Mutating a minibinder against EspC

The target was the excreted virulence factor EspC from Cellulomonas sp. SLBN-39: MVSTPSTHPPDSSEAFERLLEDRGRALDAAGDTDGAGGLSSVRGLIWYAKGHEGVISATRAYTFASHRAEAYEQEADLYAHAGDVAREQVARRAAAAIRDVMAEGLGG

The starting binder was a helical protein of 73 residues: MSEVSEQIARGIVEFYRENADLPSAPRMLRDFVDGILEHLRSLISDDEAYERFAERVREVAEQVIDAYEAARR

Predicted complex (target, then binder):
């Protein structure tokens, strides 16, 4: 069934956190542990921010996710320059998973 | 200590417990910790203090993994 959010983002990060968890478990079950790891890192970032701020808005959670994806992409570029293809690919899959879940949350 | 490290240790234990049935649980926890440390970097301006704290957080994560492995044996 179609989940149609309002014209505004949800007030809190909880819906996005649930999506990260569900998609992380799905990626892990499908063998994409690198993608699942990327989602877990976003969860850790949000979890810790909530510890200091209480409630985190959905917008702020998406900002954290975007920042995390960018950090992975920068790491991947460094690994590529160092010739470490394995670690480059790990970081790229992590970033891709984050961006996919963000797009799903915003579009859904 | 009722410092950040005790709170982080509880979060690490809770996260690991939720995922402990998964073969990838240690990897997932290490990534979860990386996310915590990313946010922590924005809260600690002193690079040396950050690095010392980050090392302790990673140690706690490994201790939690080891404790769950020991309990399963």
């Amino acid at each position: 069934m179609v989940s149609t959010p309002s014209t505004h983002p949800p007030d809190s990060s909880e819906a996005f956190e649930r999506l990260l968890e569900d998609r992380g478990r799905a990626l892990d079950a499908a063998g994409d542990t690198d993608g699942a790891g990327g989602l877990s890192s976003v969860r850790g970032l949000i979890w810790y921010a909530k510890g200091h701020e209480g409630v985190i808005s959905a917008t702020r959670a998406y900002t954290f996710a975007s920042h995390r994806a960018e950090a992975y992409e920068q790491e991947a570029d460094l690994y590529a320059h160092a010739g470490d293809v394995a670690r480059e690919q790990v970081a790229r899959r992590a970033a891709a998973a984050i961006r996919d879940v963000m797009a799903e949350g915003l579009g859904g | 200590m009722s410092e950040v490290s005790e709170q982080i240790a509880r979060g690490i234990v809770e996260f690991y417990r939720e995922n402990a049935d998964l073969p990838s649980a240690p990897r997932m926890l290490r990534d979860f910790v990386d996310g915590i440390l990313e946010h922590l970097r924005s809260l600690i301006s002193d690079d040396e203090a950050y690095e010392r704290f980050a090392e302790r957080v990673r140690e706690v994560a490994e201790q939690v993994i080891d404790a769950y492995e020991a309990a399963r044996r």

The site lay on the target's helices. Binder F32 and I36 sat against target G44 and W47, while binder I8, H39 and L40 gathered around target Y48. Charged target residues, including D28, D34, R43 and R68, offered polar partners around this patch.

All structures and outcomes here were computed predictions, and binding was never measured. Each design was made from the best one so far, called the reference, and compared with it. Residues belong to the binder unless marked as the target's.

1. F32->E replaced a helix 2 phenylalanine that rested against target R43, G44 and W47. The result was a large predicted loss, and the starting design remained the reference. The variant could not be placed on the target with confidence. Probably a charged carboxylate was a poor substitute for a ring covering a largely nonpolar surface.

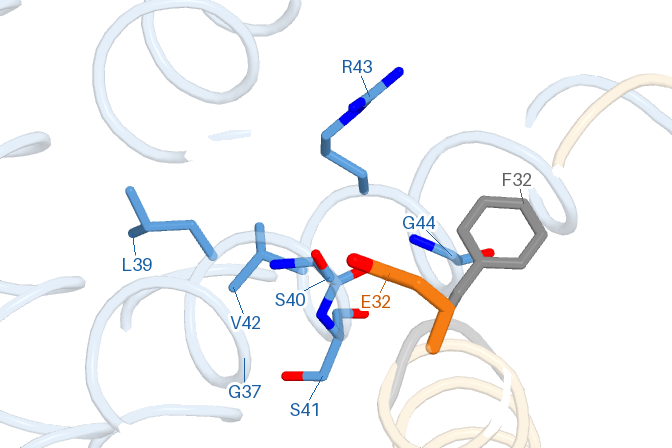
F32->E laid onto the reference pose near target S40, R43 and G44, with the old side chain gray, the new one orange and target residues blue. These views use one predicted model apiece and draw its polar contacts as dashes; the text counts only contacts that most of the models share.

2. M28->A shortened a helix 2 methionine that only grazed target S40. The prediction hardly moved, and the mutation was not kept. Alanine still grazed that serine, while E18 lost both its salt bridge to target R43 and its proximity to the like-charged target E21. The long side chain apparently contributed little in this setting.

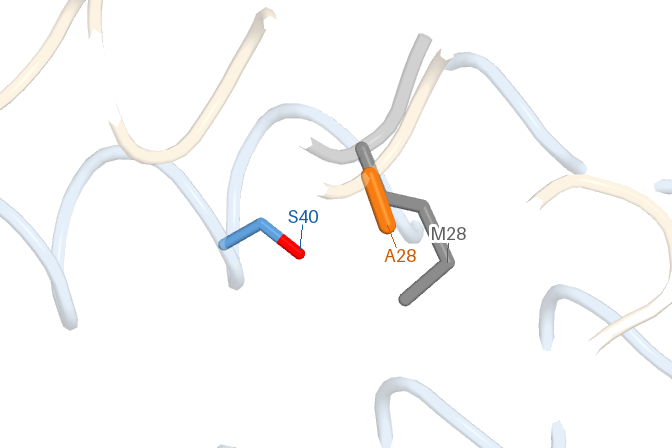
M28->A beside target S40.

3. E18->D altered a helix 1 glutamate that paired with target R43 but also lay near the negative target E21. It was computed to be neutral, so the reference stood. Aspartate made no lasting contact with the target. Giving up an attraction and a repulsion together may have left the balance unchanged.

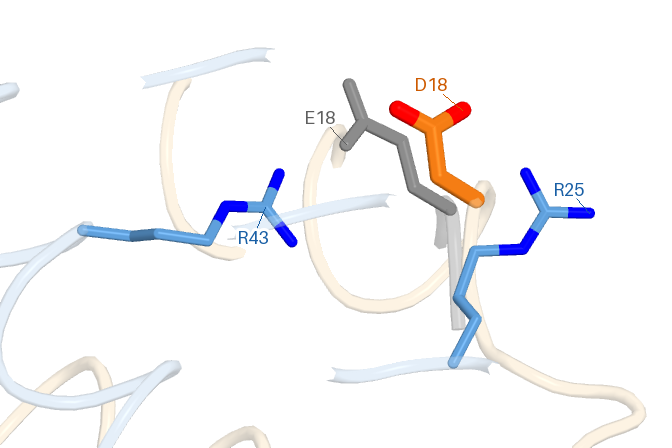
E18->D with target R25 and R43.

4. F32->L + E38->R changed the ring lying against target R43, G44 and W47, along with a helix 2 glutamate that touched target L45 and formed a salt bridge with target R68. The pair was expected to hurt badly and was dropped. Leucine reached only target G44. R38 paired with target E75 but sat near the positive target R68, and contacts shifted elsewhere, with L43 leaving target H52. Lost packing and charge repulsion were both plausible causes, which this design could not separate.

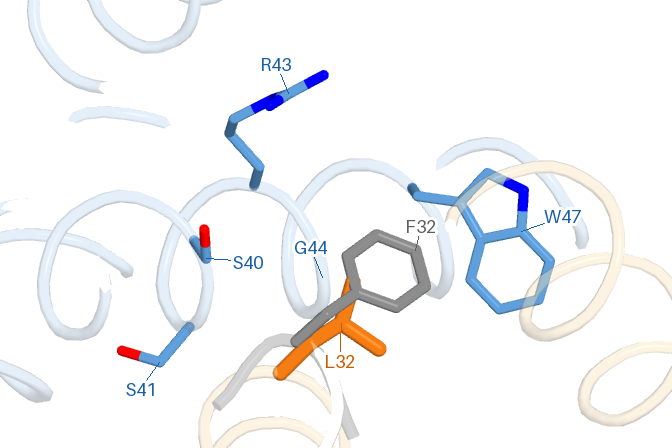
F32->L with target R43, G44 and W47.

5. R27->Y exchanged a helix 2 arginine that formed a salt bridge with target D34. A predicted loss followed, and arginine stayed. Tyrosine leaned on target T33, which also gained a hydrogen bond from S24. These additions apparently did not make up for the missing charge pair.

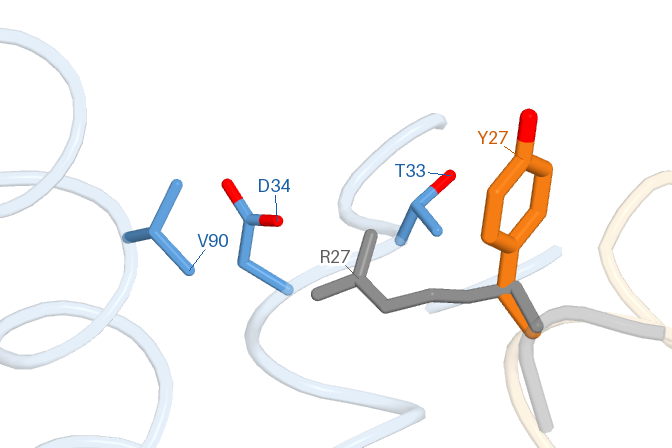
R27->Y near target T33, D34 and V90.

6. E38->S put a small polar residue in place of the glutamate that touched target L45 and paired with target R68. This was computed to be favorable, and the design became the reference. Serine still touched target R68, without the salt bridge or the leucine contact. The contacts alone did not explain the gain, though a neutral side chain may have been cheaper to withdraw from water.

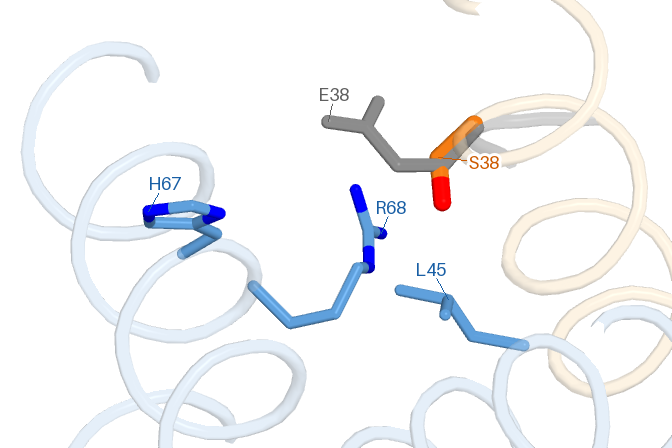
E38->S with target L45, H67 and R68.

7. F32->L, now alone, replaced the ring that met target R43, G44 and W47. The predicted loss was large, and phenylalanine was retained. Leucine again contacted only target G44. Hydrophobic character thus seemed insufficient here: the broad, flat ring was probably needed to span the glycine and reach the neighboring arginine and tryptophan.

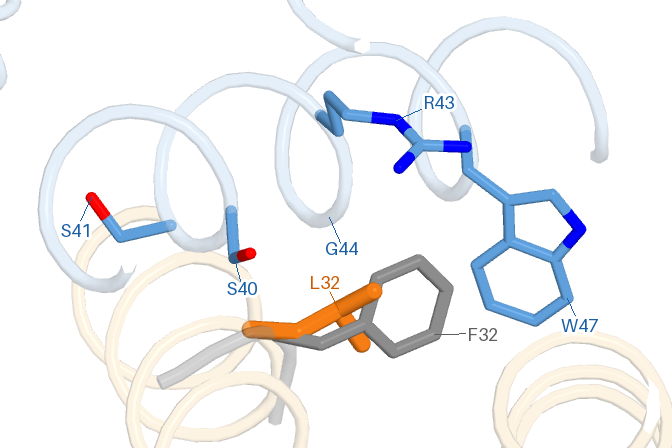
F32->L among target S40, S41, R43, G44 and W47.

8. L22->F + S24->A changed the loop between helices 1 and 2, where L22 brushed target R25 and D28, and S24 hydrogen-bonded to target D28. Together they were computed to be strongly unfavorable, and neither was kept. Phenylalanine settled against target R25, while alanine only skimmed target D28 and T33. The missing hydrogen bond, the bulkier ring or both could have been responsible.

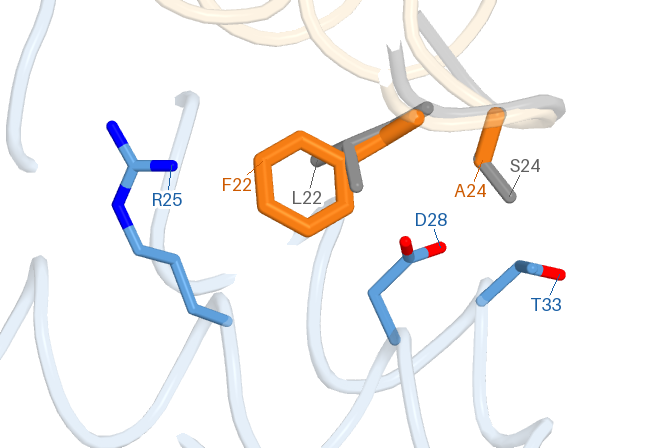
L22->F + S24->A with target R25, D28 and T33.

9. H39->Y enlarged a helix 2 histidine nestled among target L45, Y48, A49 and F64. The mutation was expected to help, and it joined E38->S in the reference. Tyrosine preserved those contacts, reached target H52 and formed a hydrogen bond to target E53. Its longer aromatic side chain probably filled the site better while bringing a hydroxyl to the carboxylate.

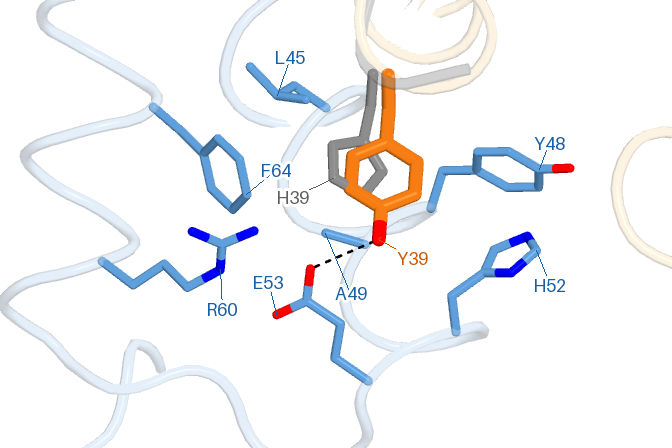
H39->Y among target L45, Y48, A49, H52, E53 and F64.

10. D31->N removed the charge from a helix 2 aspartate lying against target G37. No clear change was predicted, and the reference stayed as it was. Asparagine held the same contact, and R27 gained a hydrogen bond to target T33. The negative charge seemed dispensable for sitting against this glycine.

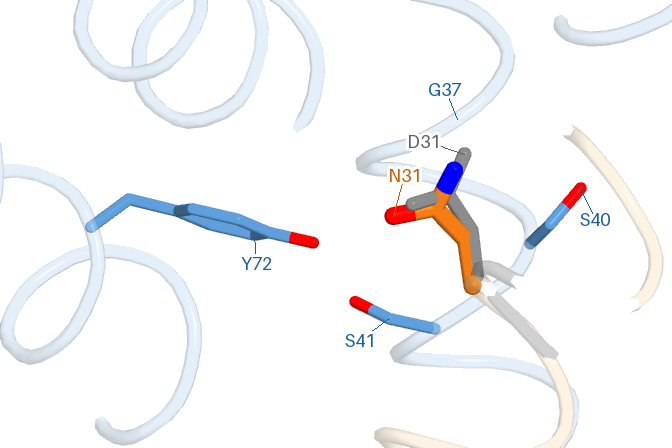
D31->N near target G37, S40, S41 and Y72.

11. I65->V trimmed a helix 3 residue that had no stable contact with the target. The computed effect was negligible, so isoleucine remained. Valine made no contact either, as suited a conservative change away from the interface.

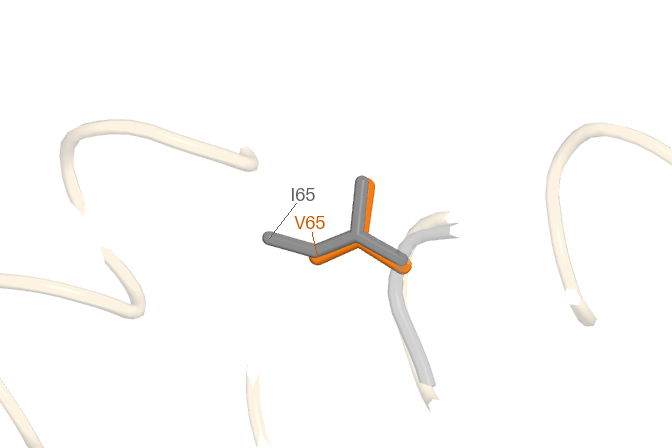
I65->V, with no target residue close enough to be drawn.

12. F15->E + G35->Q replaced a helix 1 ring resting on target R43 and a helix 2 glycine lightly touching target S41, G44 and L45. A large predicted loss ruled the pair out. No reliable arrangement of the complex emerged, so new contacts could not be read. Glutamate may have sacrificed useful packing, or glutamine may have crowded a close approach between helices, but neither was tested alone.

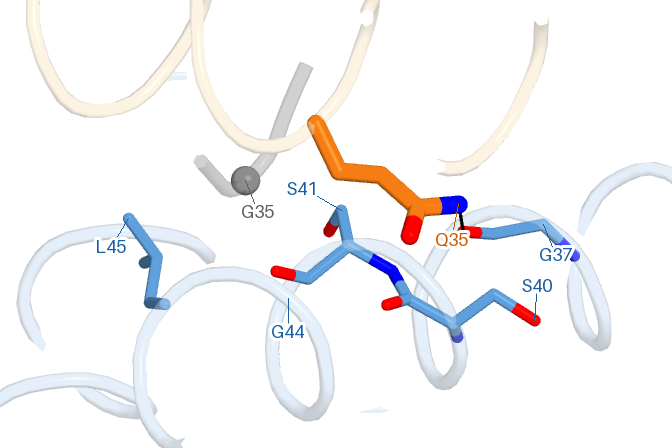
G35->Q with target S41, G44 and L45.

13. N19->H swapped a helix 1 asparagine that hydrogen-bonded to target R25. The design was predicted to be about level with the reference and was set aside. Histidine bonded to target R43 instead, and D21 lost its salt bridge to target R25. This polar edge seemed to tolerate a change of partners.

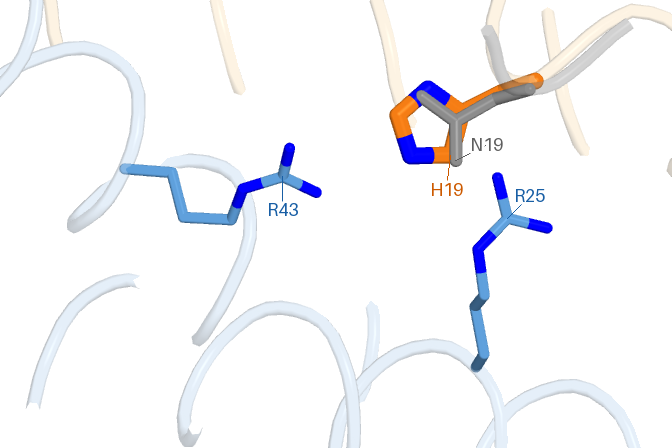
N19->H with target R25 and R43.

14. E18->D was tried on the current reference, where the glutamate only brushed target R25 and R43. Once more it was computed to be neutral and was not retained. Aspartate made a backbone hydrogen bond with target R25, which evidently added little. Side-chain length seemed unimportant in both settings.

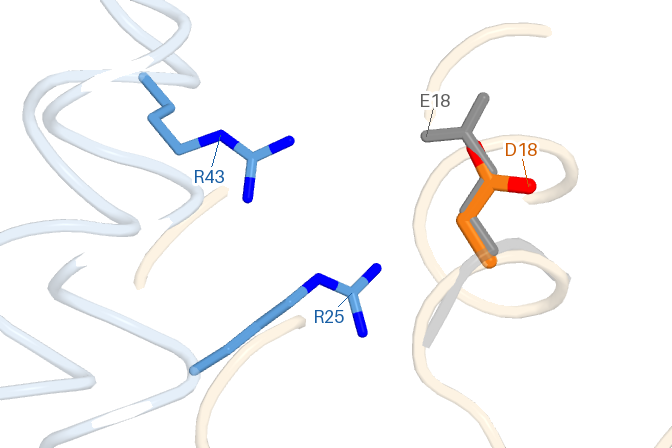
E18->D beside target R25 and R43.

15. R73->Q neutralized the side chain of the binder's last residue, which had no persistent target partner. It was expected neither to help nor to hurt, and arginine stayed. Glutamine also remained clear of the target, probably too far away for the charge to matter.

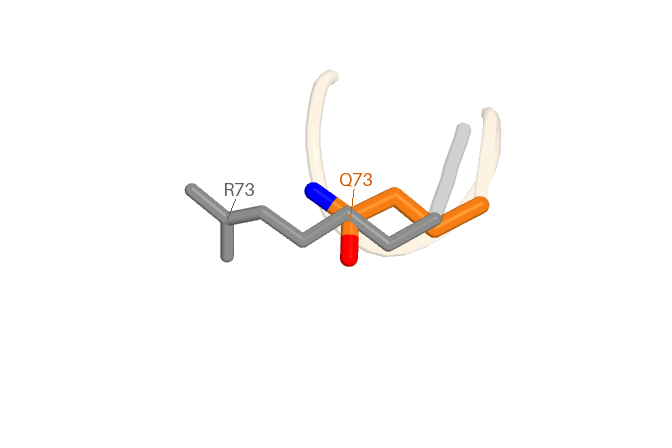
R73->Q, with no target residue near enough to show.

16. Q7->N + Y39->W shortened a helix 1 glutamine touching target W47 and enlarged the tyrosine that contacted target L45, Y48, A49, H52 and F64 and bonded to target E53. The combination was computed to be unfavorable and was discarded. Asparagine scarcely reached target W47. Tryptophan kept most of the packing and touched target E53, but lost the hydrogen bond and the contact with target H52. Either mutation could have caused the loss.

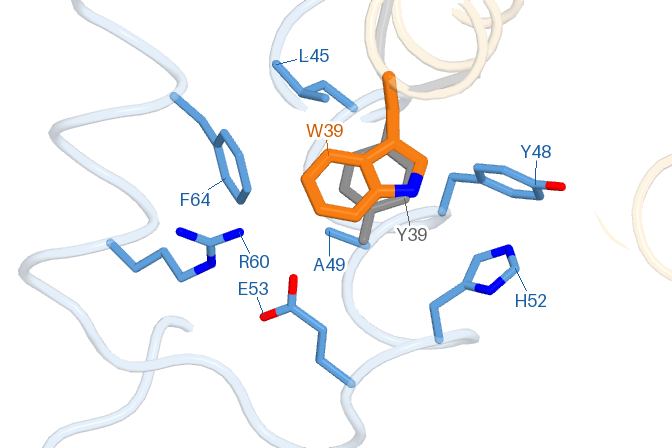
Y39->W among target L45, Y48, A49, H52, E53 and F64.

17. S24->G + D31->N changed the loop serine bonded to target D28 and the aspartate lying against target G37. The outcome was a predicted gain, and both entered the reference. Glycine held target D28 through a backbone hydrogen bond, while asparagine stayed on target G37 and bonded to target Y72. L22 now rested against target D28 and A29, and R27 against target T33. Since D31->N alone had been neutral, the gain probably needed the glycine, alone or in combination, perhaps because it let the loop settle closer.

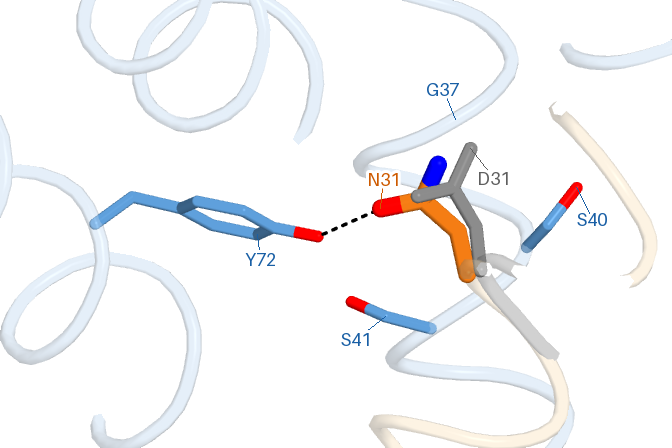
D31->N with target G37, S40, S41 and Y72.

18. V4->T added polarity near the binder's N terminus, where valine no longer made a consistent target contact. The prediction was essentially unchanged, so valine was kept. Threonine touched target Y48, but Q7 lost its contact with target W47, and these shifts may have canceled.

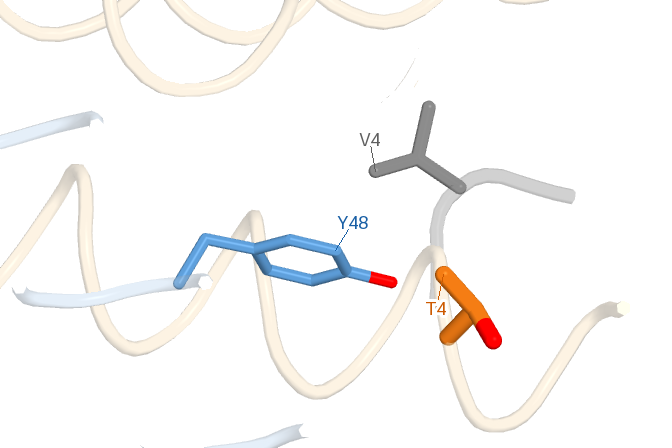
V4->T beside target Y48, with the old binder laid onto the new pose.

19. Q7->K placed a longer, positive side chain where glutamine lay against target W47. Neither a gain nor a loss was predicted, and the reference held. Lysine kept that contact, touched target G51 and hydrogen-bonded to its backbone. The extra bond may have been offset by the cost of restraining a flexible side chain.

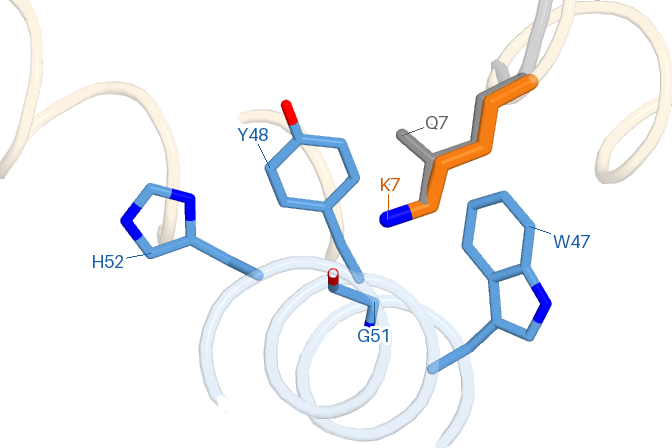
Q7->K with target W47, Y48, G51 and H52.

The best design carried S24->G + D31->N + E38->S + H39->Y. It showed a large predicted gain over the start, with a confidently modelled interface.

Its sequence was: MSEVSEQIARGIVEFYRENADLPGAPRMLRNFVDGILSYLRSLISDDEAYERFAERVREVAEQVIDAYEAARR

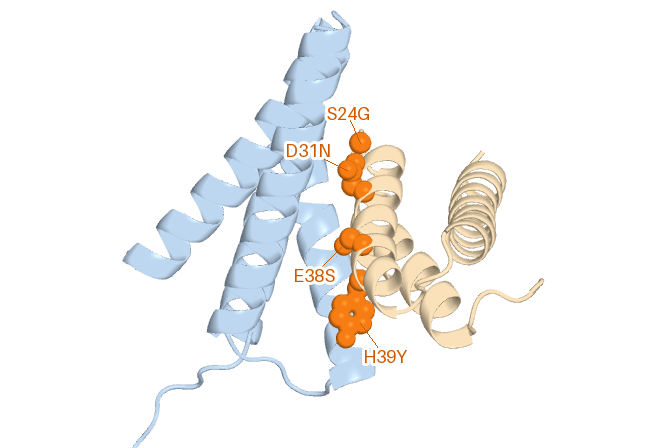
The final complex, with the target pale blue, the binder pale orange and side chains that differ from the start as orange spheres.

Against this target, the predictions favored an aromatic core on helix 2. Position 32 needed phenylalanine, among the residues tried, to cover target R43, G44 and W47. Position 39 did best with tyrosine, which combined packing around target Y48 with a hydrogen bond to target E53. I8, I36, L40 and L43 supplied the surrounding nonpolar contacts, although none was mutated.

Around that core, the predictions favored arginine at 27 facing target D34, a small neutral serine at 38, and glycine at 24 together with asparagine at 31. They argued against glutamate or leucine at 32 and tyrosine at 27. F15->E + G35->Q, L22->F + S24->A and Q7->N + Y39->W were also expected to hurt, though they were judged only as pairs. The single mutations tried at 4, 7, 18, 19, 28, 65 and 73 made little predicted difference, even when they added a contact.